Changing a nanobody against a bacterial TNT domain

The target is a TNT domain-containing protein from bacteria, and the binder is a nanobody (VHH). None of these binders has been made or tested; all structures and binding effects are predictions.

Target sequence: MKLPVGTLVDRYGYPGGTFVSPVGTPYPMRALPPGSNQKPYTIYKVLKPIDNVAASKIMPWFGEIGLGIQYELPKSVKSYIEAEHLEEVKIGNVKN

Starting nanobody: QVQLVESGGGLVQAGGSLRLSCAASGITFSLAGMAWYRQDPGKQRALVARIDDKGITNYDDSVKGRFTISRDNAKNTVHLQMNSLKPEDTAVYYCNALDYDDIDQYWGQGTQVTVSS

Here is the predicted structure of the unmutated complex.
Amino acid sequence: MKLPVGTLVDRYGYPGGTFVSPVGTPYPMRALPPGSNQKPYTIYKVLKPIDNVAASKIMPWFGEIGLGIQYELPKSVKSYIEAEHLEEVKIGNVKN
Amino acid sequence: QVQLVESGGGLVQAGGSLRLSCAASGITFSLAGMAWYRQDPGKQRALVARIDDKGITNYDDSVKGRFTISRDNAKNTVHLQMNSLKPEDTAVYYCNALDYDDIDQYWGQGTQVTVSS
């Protein structure tokens, strides 16, 4: 699929990763390892369309319900920032 | 550097069994989530089975009762025991890891499983 311009996504973790979710996805729906919400939380905005994104429903894992959406990017978030396809949205250290 | 190396794929007759193995390095294996996916040509990878850091498993409905995922934290390996194989199980099978340290997922190169009727 394609992520269109203006799409907001977020991630717990670091820009070297390739997985993001729709902004505001509730934490239990991400089915991440315990303590993942102690890692950096960052929101990104799509500035140029990102093609070949794999979208899937997150299955239950780590005792969490899942059922959120994950996007696997063809390249890292850092690569897309450098190519000006993504920009970090600086709204303070707000997280859920 | 993270590496996931699958093995154990091949050609088998319907009703047969295969055991897939995945050797992991470069991750904190005991805290990682491990999974097997499979992919038909021209489609997205689909989850087959997953196992969390505590050994709790989940399976796609199409494989329940036939496939068993397991992990060996001492050897940094995850396995998929595939019994009662059907032609529709034919696919490339990928090992997947969600590493706790960087909260990212990694993929192996895949191993072909072909089930003949």
């Amino acid at each position: 699929m394609k992520l269109p311009v203006g799409t907001l996504v977020d991630r717990y973790g670091y820009p070297g990763g390739t997985f993001v979710s729709p902004v505001g996805t509730p934490y239990p729906m991400r089915a991440l390892p315990p303590g993942s919400n102690q890692k950096p939380y960052t929101i990104y905005k799509v500035l140029k369309p990102i093609d070949n994104v794999a979208a899937s429903k997150i299955m239950p894992w780590f005792g969490e319900i899942g059922l959120g959406i994950q996007y696997e990017l063809p390249k890292s978030v850092k690569s897309y920032i450098e190519a000006e396809h993504l920009e970090e949205v600086k709204i303070g250290n707000v997280k859920n | 550097q993270v590496q996931l190396v699958e093995s154990g794929g091949g050609l088998v007759q319907a009703g047969g069994s295969l055991r897939l193995s995945c050797a992991a390095s470069g991750i904190t294996f005991s805290l990682a989530g491990m999974a097997w996916y499979r992919q038909d040509p021209g489609k997205q990878r689909a989850l087959v089975a997953r196992i969390d850091d505590k050994g709790i498993t989940n399976y796609d409905d199409s494989v329940k009762g036939r496939f068993t995922i397991s992990r060996d934290n001492a050897k940094n390996t995850v396995h998929l025991q595939m019994n009662s194989l059907k032609p529709e199980d034919t696919a490339v099978y990928y090992c997947n890891a969600l590493d706790y340290d960087d909260i990212d997922q990694y993929w192996g190169q895949g191993t072909q499983v072909t089930v003949s009727s």

Numbering is sequential along each chain, with no antibody scheme. The target site spans strand residues such as Arg11, Phe19 and Gln70 and loop residues such as Pro33, Lys39 and Met59 through Phe62. The starting nanobody, the initial working design, meets it through CDR2 and CDR3.

1. Do D53N and D104S compromise recognition of the target? Result: Yes, predicted recognition suffers, and neither is kept. Binder Asp53 rests against target Phe62, while binder Asp104 lies on target Gly17 and hydrogen-bonds to the Thr18 backbone. The variant removes two negative charges and cannot be placed reliably, so neither change can be singled out.

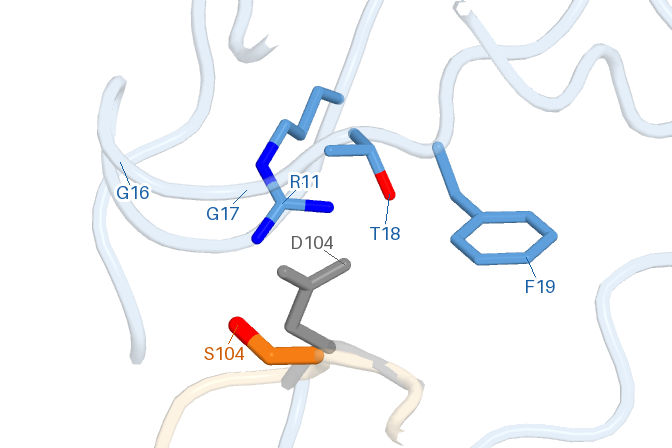
D104S overlaid on the earlier pose near target Gly17 and Thr18, with the old side chain gray, the new one orange and target residues blue. In every panel, a dashed line is a polar contact in that particular model; the text counts only contacts that most of the models share.

2. Does D53E sacrifice binding strength? Result: No, predicted strength improves, and this becomes the working design. Binder Asp53 sits against target Phe62, whereas the longer, equally charged glutamate only grazes Pro34 and Phe62. These contacts do not explain the gain.

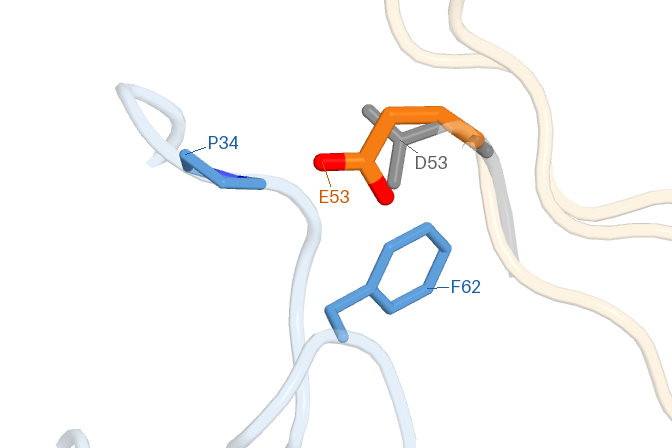
D53E beside target Pro34 and Phe62.

3. Do D52A and I103M raise binding? Result: They don't; predicted binding falls sharply, and both are dropped. Binder Asp52 contacts target Phe62. Binder Ile103 nestles among target Tyr12, Gly13, Leu32, Ser36 and Lys39, its backbone hydrogen-bonded to Arg11. No dependable pose emerges for the variant. Unbranched methionine may fit that pocket poorly, but losing the aspartate could also be responsible.

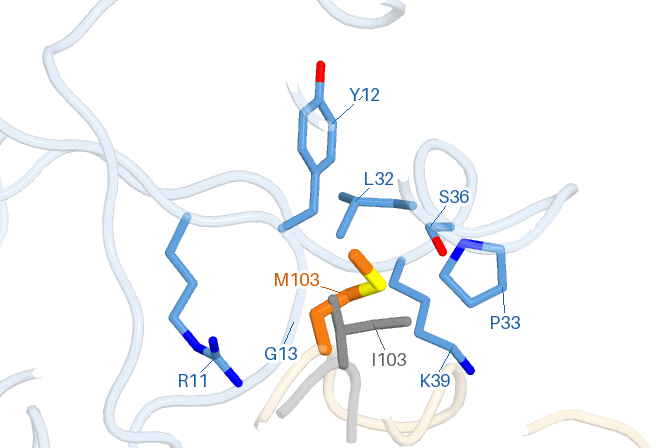
I103M overlaid on the earlier pose among target Tyr12, Leu32, Ser36 and Lys39.

4. Can I order D101Y without worrying about losing binding? Result: No, binding is expected to drop, so the aspartate stays. Binder Asp101 only brushes target Tyr14 and Lys39. The tyrosine's backbone hydrogen-bonds to Lys39, and binder Ile103 gains target Pro33, but binder Tyr100 loses its packing against Lys39. This rearrangement may cost more than it returns.

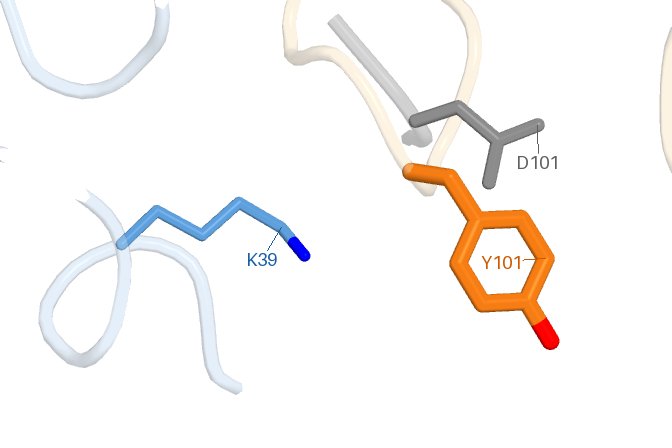
D101Y beside target Lys39.

5. Does R50F compromise recognition of the target? Result: Yes, modelled recognition is severely compromised, and the change is discarded. Binder Arg50 lies against target Trp61, while the phenylalanine variant has no reliable placement. A ring that cannot donate hydrogen bonds may be a poor match for the target backbone beside Trp61.

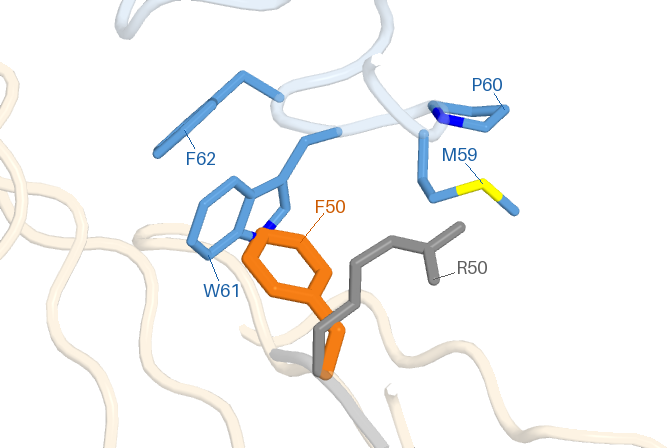
R50F overlaid on the earlier pose near target Met59, Pro60 and Trp61.

6. Does I103A sacrifice binding strength? Result: Yes, a great deal of predicted strength is lost, so isoleucine remains. Binder Ile103 occupies the target pocket around Tyr12 and Leu32, and with alanine the pose becomes uncertain. A lone methyl group probably leaves too much of that pocket empty.

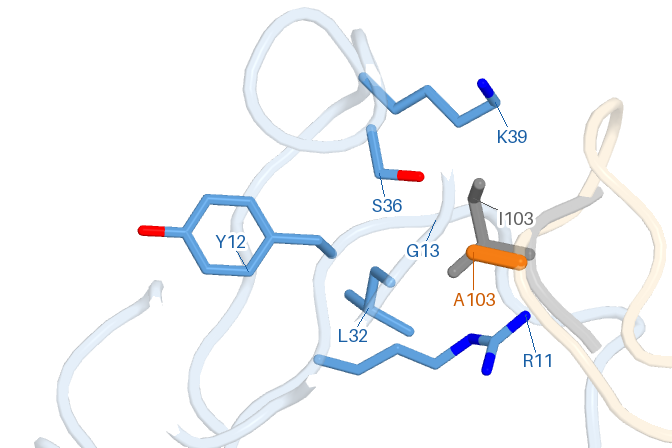
I103A among target Tyr12, Gly13, Leu32, Ser36 and Lys39.

7. Do E53D and D101N raise binding? Result: They don't; they lower computed binding, and the working design stands. Binder Asp53 regains the packing on target Phe62 that glutamate largely lacks. Binder Asn101 replaces glancing contacts with a hydrogen bond from its backbone to target Lys39. Closer contacts do not explain a loss, though undoing the favorable D53E plausibly contributes.

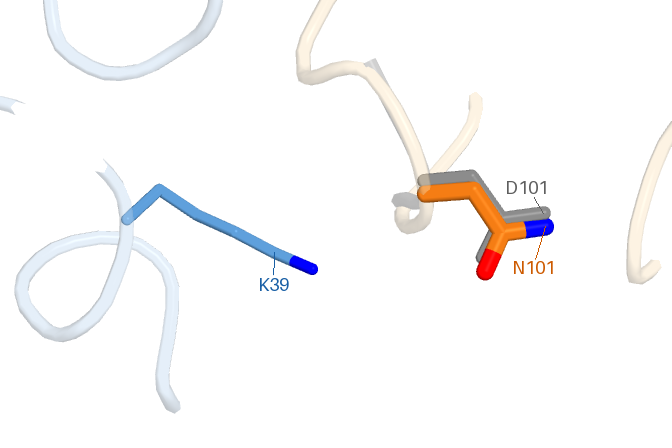
D101N beside target Lys39.

8. Can I order R50S with D102V without risking binding? Result: No, binding is expected to drop steeply, and neither is carried forward. Binder Arg50 leans on target Trp61, and the backbone of binder Asp102 hydrogen-bonds to target Arg11. The variant's placement is unresolved. Serine may cover too little of the tryptophan, or valine may remove a useful negative charge near Arg11.

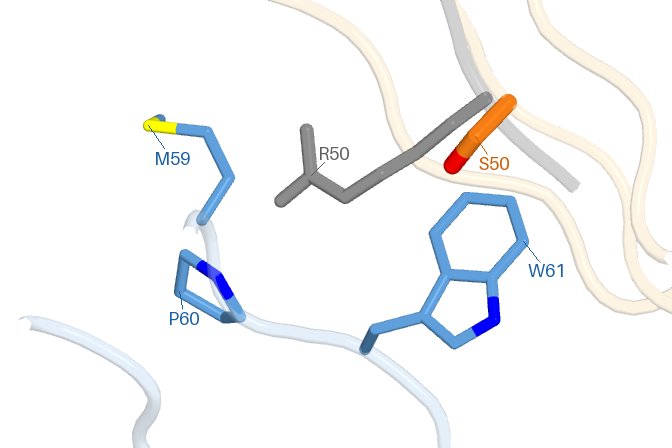
R50S near target Met59, Pro60 and Trp61.

9. Does D52W compromise recognition of the target? Result: Yes, predicted recognition is much poorer, so the aspartate is retained. Binder Asp52 rests on target Phe62, whereas tryptophan yields no trustworthy pose. Although aromatic rings often pair well, there may be no room for one this large.

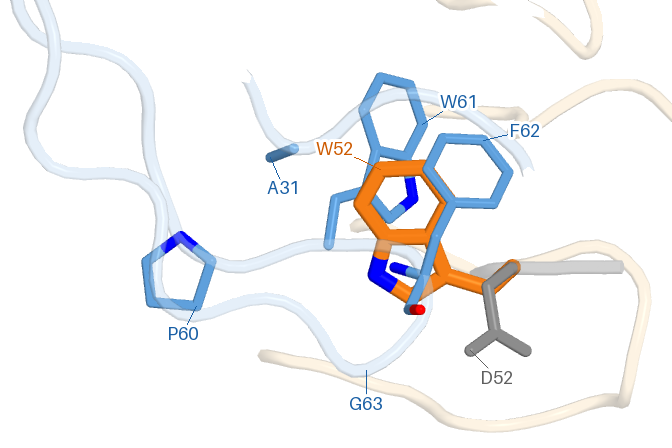
D52W overlaid on the earlier pose near target Pro60, Trp61 and Phe62.

10. Do I103V and D104N sacrifice binding strength? Result: No, computed strength improves, and both enter the working design. Binder Val103 keeps isoleucine's pocket contacts and backbone bond to target Arg11. Binder Asn104, like aspartate, lies on target Gly17 and hydrogen-bonds to the backbone and side chain of Thr18, so its charge appears dispensable. The backbone of binder Tyr100 gains a hydrogen bond to target Lys39. The pair may let CDR3 settle better, but their separate effects are unknown.

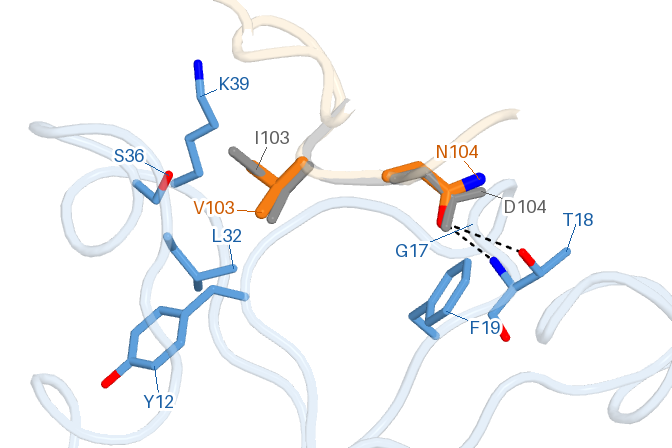
I103V and D104N among target Tyr12, Gly17, Thr18 and Leu32.

11. Do L31R and A32S raise binding? Result: They do in the prediction, and the working design takes both. In CDR1, binder Leu31 skims target Pro33 and Phe62, and binder Ala32 skims Phe62. Neither polar replacement holds a steady contact. Binder Leu98 and Tyr100 gain packing on target Phe62, while binder Leu47 loses packing on target Met59, and binder Arg50 and Ile51 lose hydrogen bonds to target Met59 and Trp61, respectively. The benefit may be indirect, through better burial of Phe62.

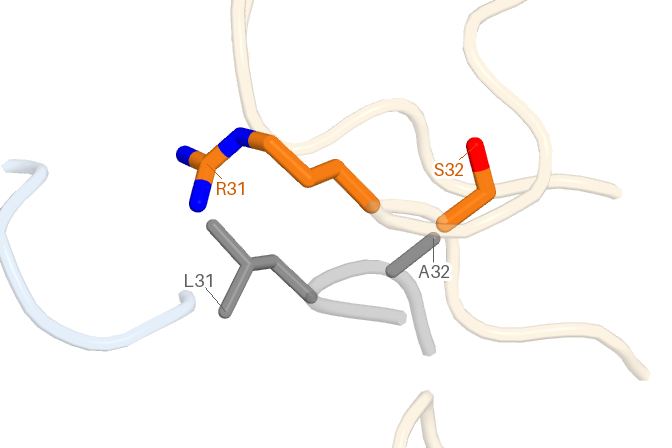
L31R and A32S, with no target residue near enough to be drawn.

12. Can I order Q105N without worrying about losing binding? Result: No, predicted binding drops greatly, so glutamine stays. Binder Gln105 lies on target Phe19 and hydrogen-bonds to Gln70. Asparagine keeps only the packing, probably because it is one carbon too short. Binder Val103 also loses target Leu32, and binder Asn104 loses its bond to the target Thr18 backbone. New packing of binder Gln44 on target Ala54 and a salt bridge from binder Arg45 to target Glu72 do not compensate.

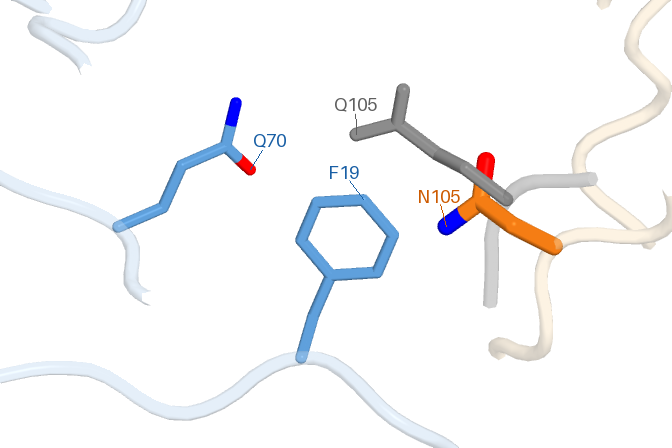
Q105N beside target Phe19 and Gln70.

13. Do D52T and D101S compromise recognition of the target? Result: Yes, modelled recognition deteriorates badly, and both are set aside. Binder Asp52 lightly touches target Trp61 and Phe62, and the backbone of binder Asp101 hydrogen-bonds to target Lys39. The variant has no convincing pose. These modest contacts hardly explain so large a loss, though either aspartate might help shape its loop.

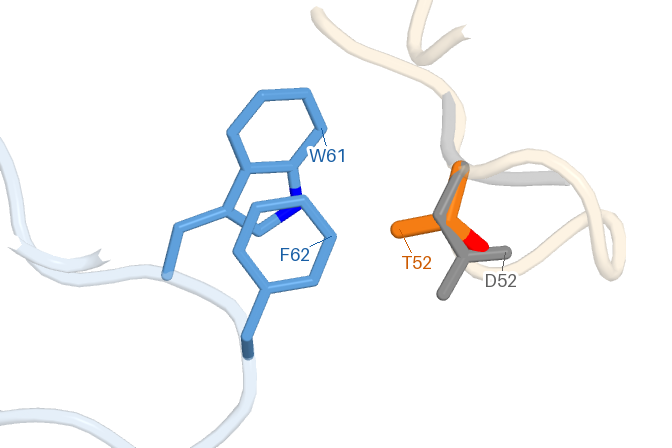
D52T overlaid on the earlier pose beside target Trp61 and Phe62.

14. Does G33W sacrifice binding strength? Result: Yes, predicted strength falls a long way, and glycine remains. Binder Gly33 just reaches target Trp61, and the tryptophan variant cannot be positioned with confidence. Its bulky ring probably takes space that the target loop needs.

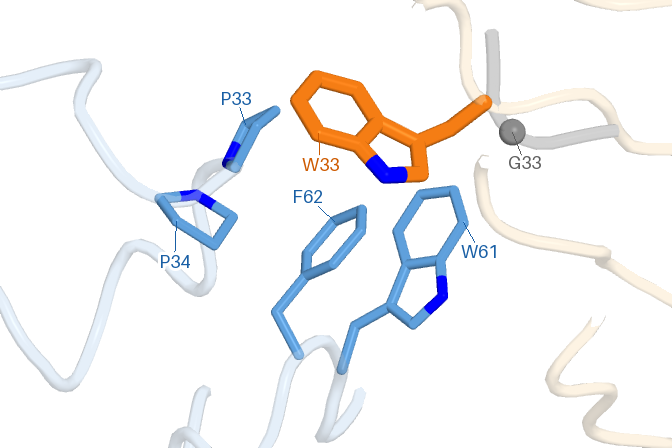
G33W near target Pro33, Pro34, Trp61 and Phe62.

15. Do R50H and Y100F raise binding? Result: They don't; computed binding is far lower, and neither is adopted. Binder Arg50 hydrogen-bonds to the target Pro60 backbone and covers Trp61, while binder Tyr100 lies against target Pro33 and Phe62. No reliable arrangement is found for the variant. Histidine may miss the backbone bond, or the tyrosine hydroxyl may matter.

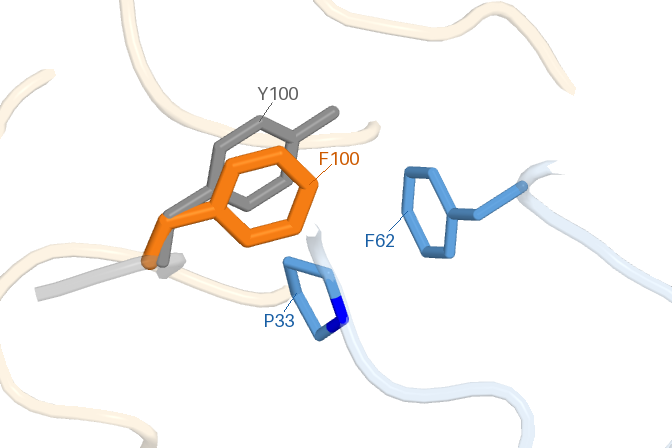
Y100F overlaid on the earlier pose beside target Pro33 and Phe62.

16. Can I order R50N with I51N without risking binding? Result: Yes, binding is expected to improve, and both join the working design. Binder Asn50 preserves arginine's bond to the target Pro60 backbone and its packing on Trp61, suggesting that positive charge is unnecessary. Where binder Ile51 only grazes target Trp61, Asn51 hydrogen-bonds to it through its own backbone. Binder Ala35, Leu47 and Asp52 gain packing on target Trp61, Met59 and Phe62, respectively, although binder Val103 loses target Ser36. Together the changes may seat the Trp61 loop more snugly.

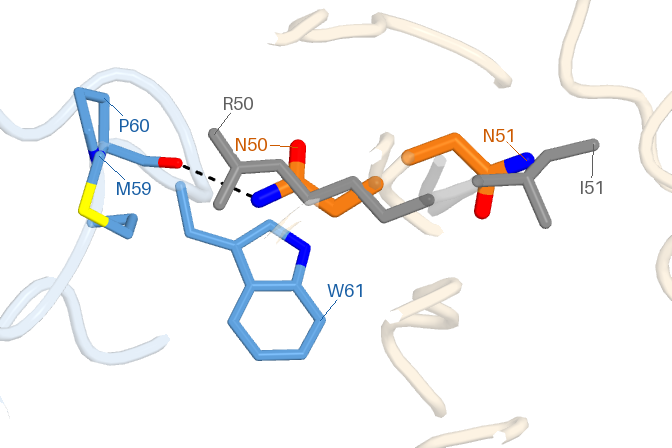
R50N and I51N beside target Met59, Pro60 and Trp61.

17. Does G33S compromise recognition of the target? Result: Yes, predicted recognition is heavily compromised, and the change is not kept. Binder Gly33 brushes target Trp61 and Phe62, while serine leaves the pose uncertain. Taken with G33W, this suggests that even a small side chain crowds the site or disturbs a backbone shape that needs glycine.

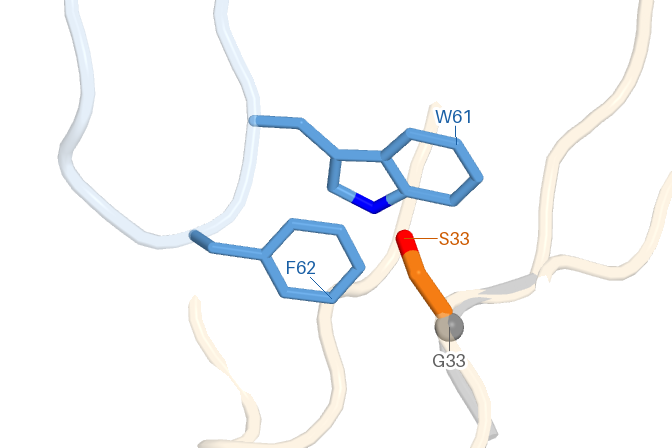
G33S overlaid on the earlier pose beside target Trp61 and Phe62.

The best design overall is variant 16, predicted to bind far better than the start. It carries L31R, A32S, R50N, I51N, D53E, I103V and D104N.

Final sequence: QVQLVESGGGLVQAGGSLRLSCAASGITFSRSGMAWYRQDPGKQRALVANNDEKGITNYDDSVKGRFTISRDNAKNTVHLQMNSLKPEDTAVYYCNALDYDDVNQYWGQGTQVTVSS

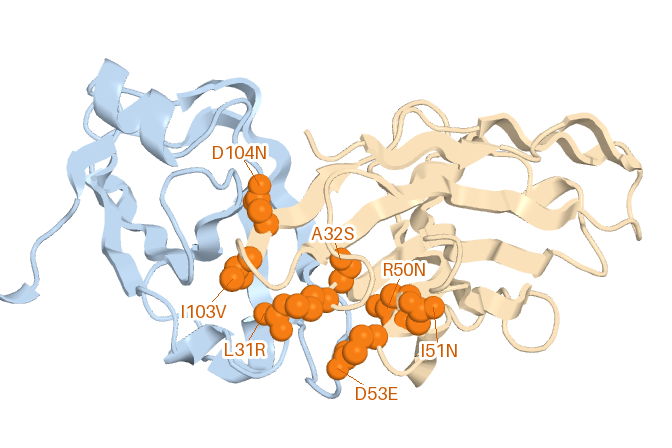
The final complex, with the target pale blue, the binder pale orange and side chains that differ from the start as orange spheres.

The predictions favor a binder that holds two regions of this target. In the first, CDR3 supplies a branched hydrophobic residue at 103, valine or isoleucine, for the pocket around target Tyr12 and Leu32. Asparagine or aspartate at 104 hydrogen-bonds to target Thr18, and glutamine at 105 reaches target Gln70. The binder backbone from 101 to 103 bonds to target Lys39 and Arg11.

In the second, binder Leu98 and Tyr100 cover target Pro33 and Phe62, while CDR2 holds the target's Trp61 loop. Here the predictions favor glycine at binder position 33, aspartate at 52, glutamate at 53 and a hydrogen-bond donor at 50 that also packs against Trp61. The binder's Arg31/Ser32, Asn50/Asn51 and Val103/Asn104 are supported as improvements only in pairs. The predictions argue against adding a side chain at 33, placing aromatic rings at 50, 52 or 101, trimming 103 to alanine, or shortening 105.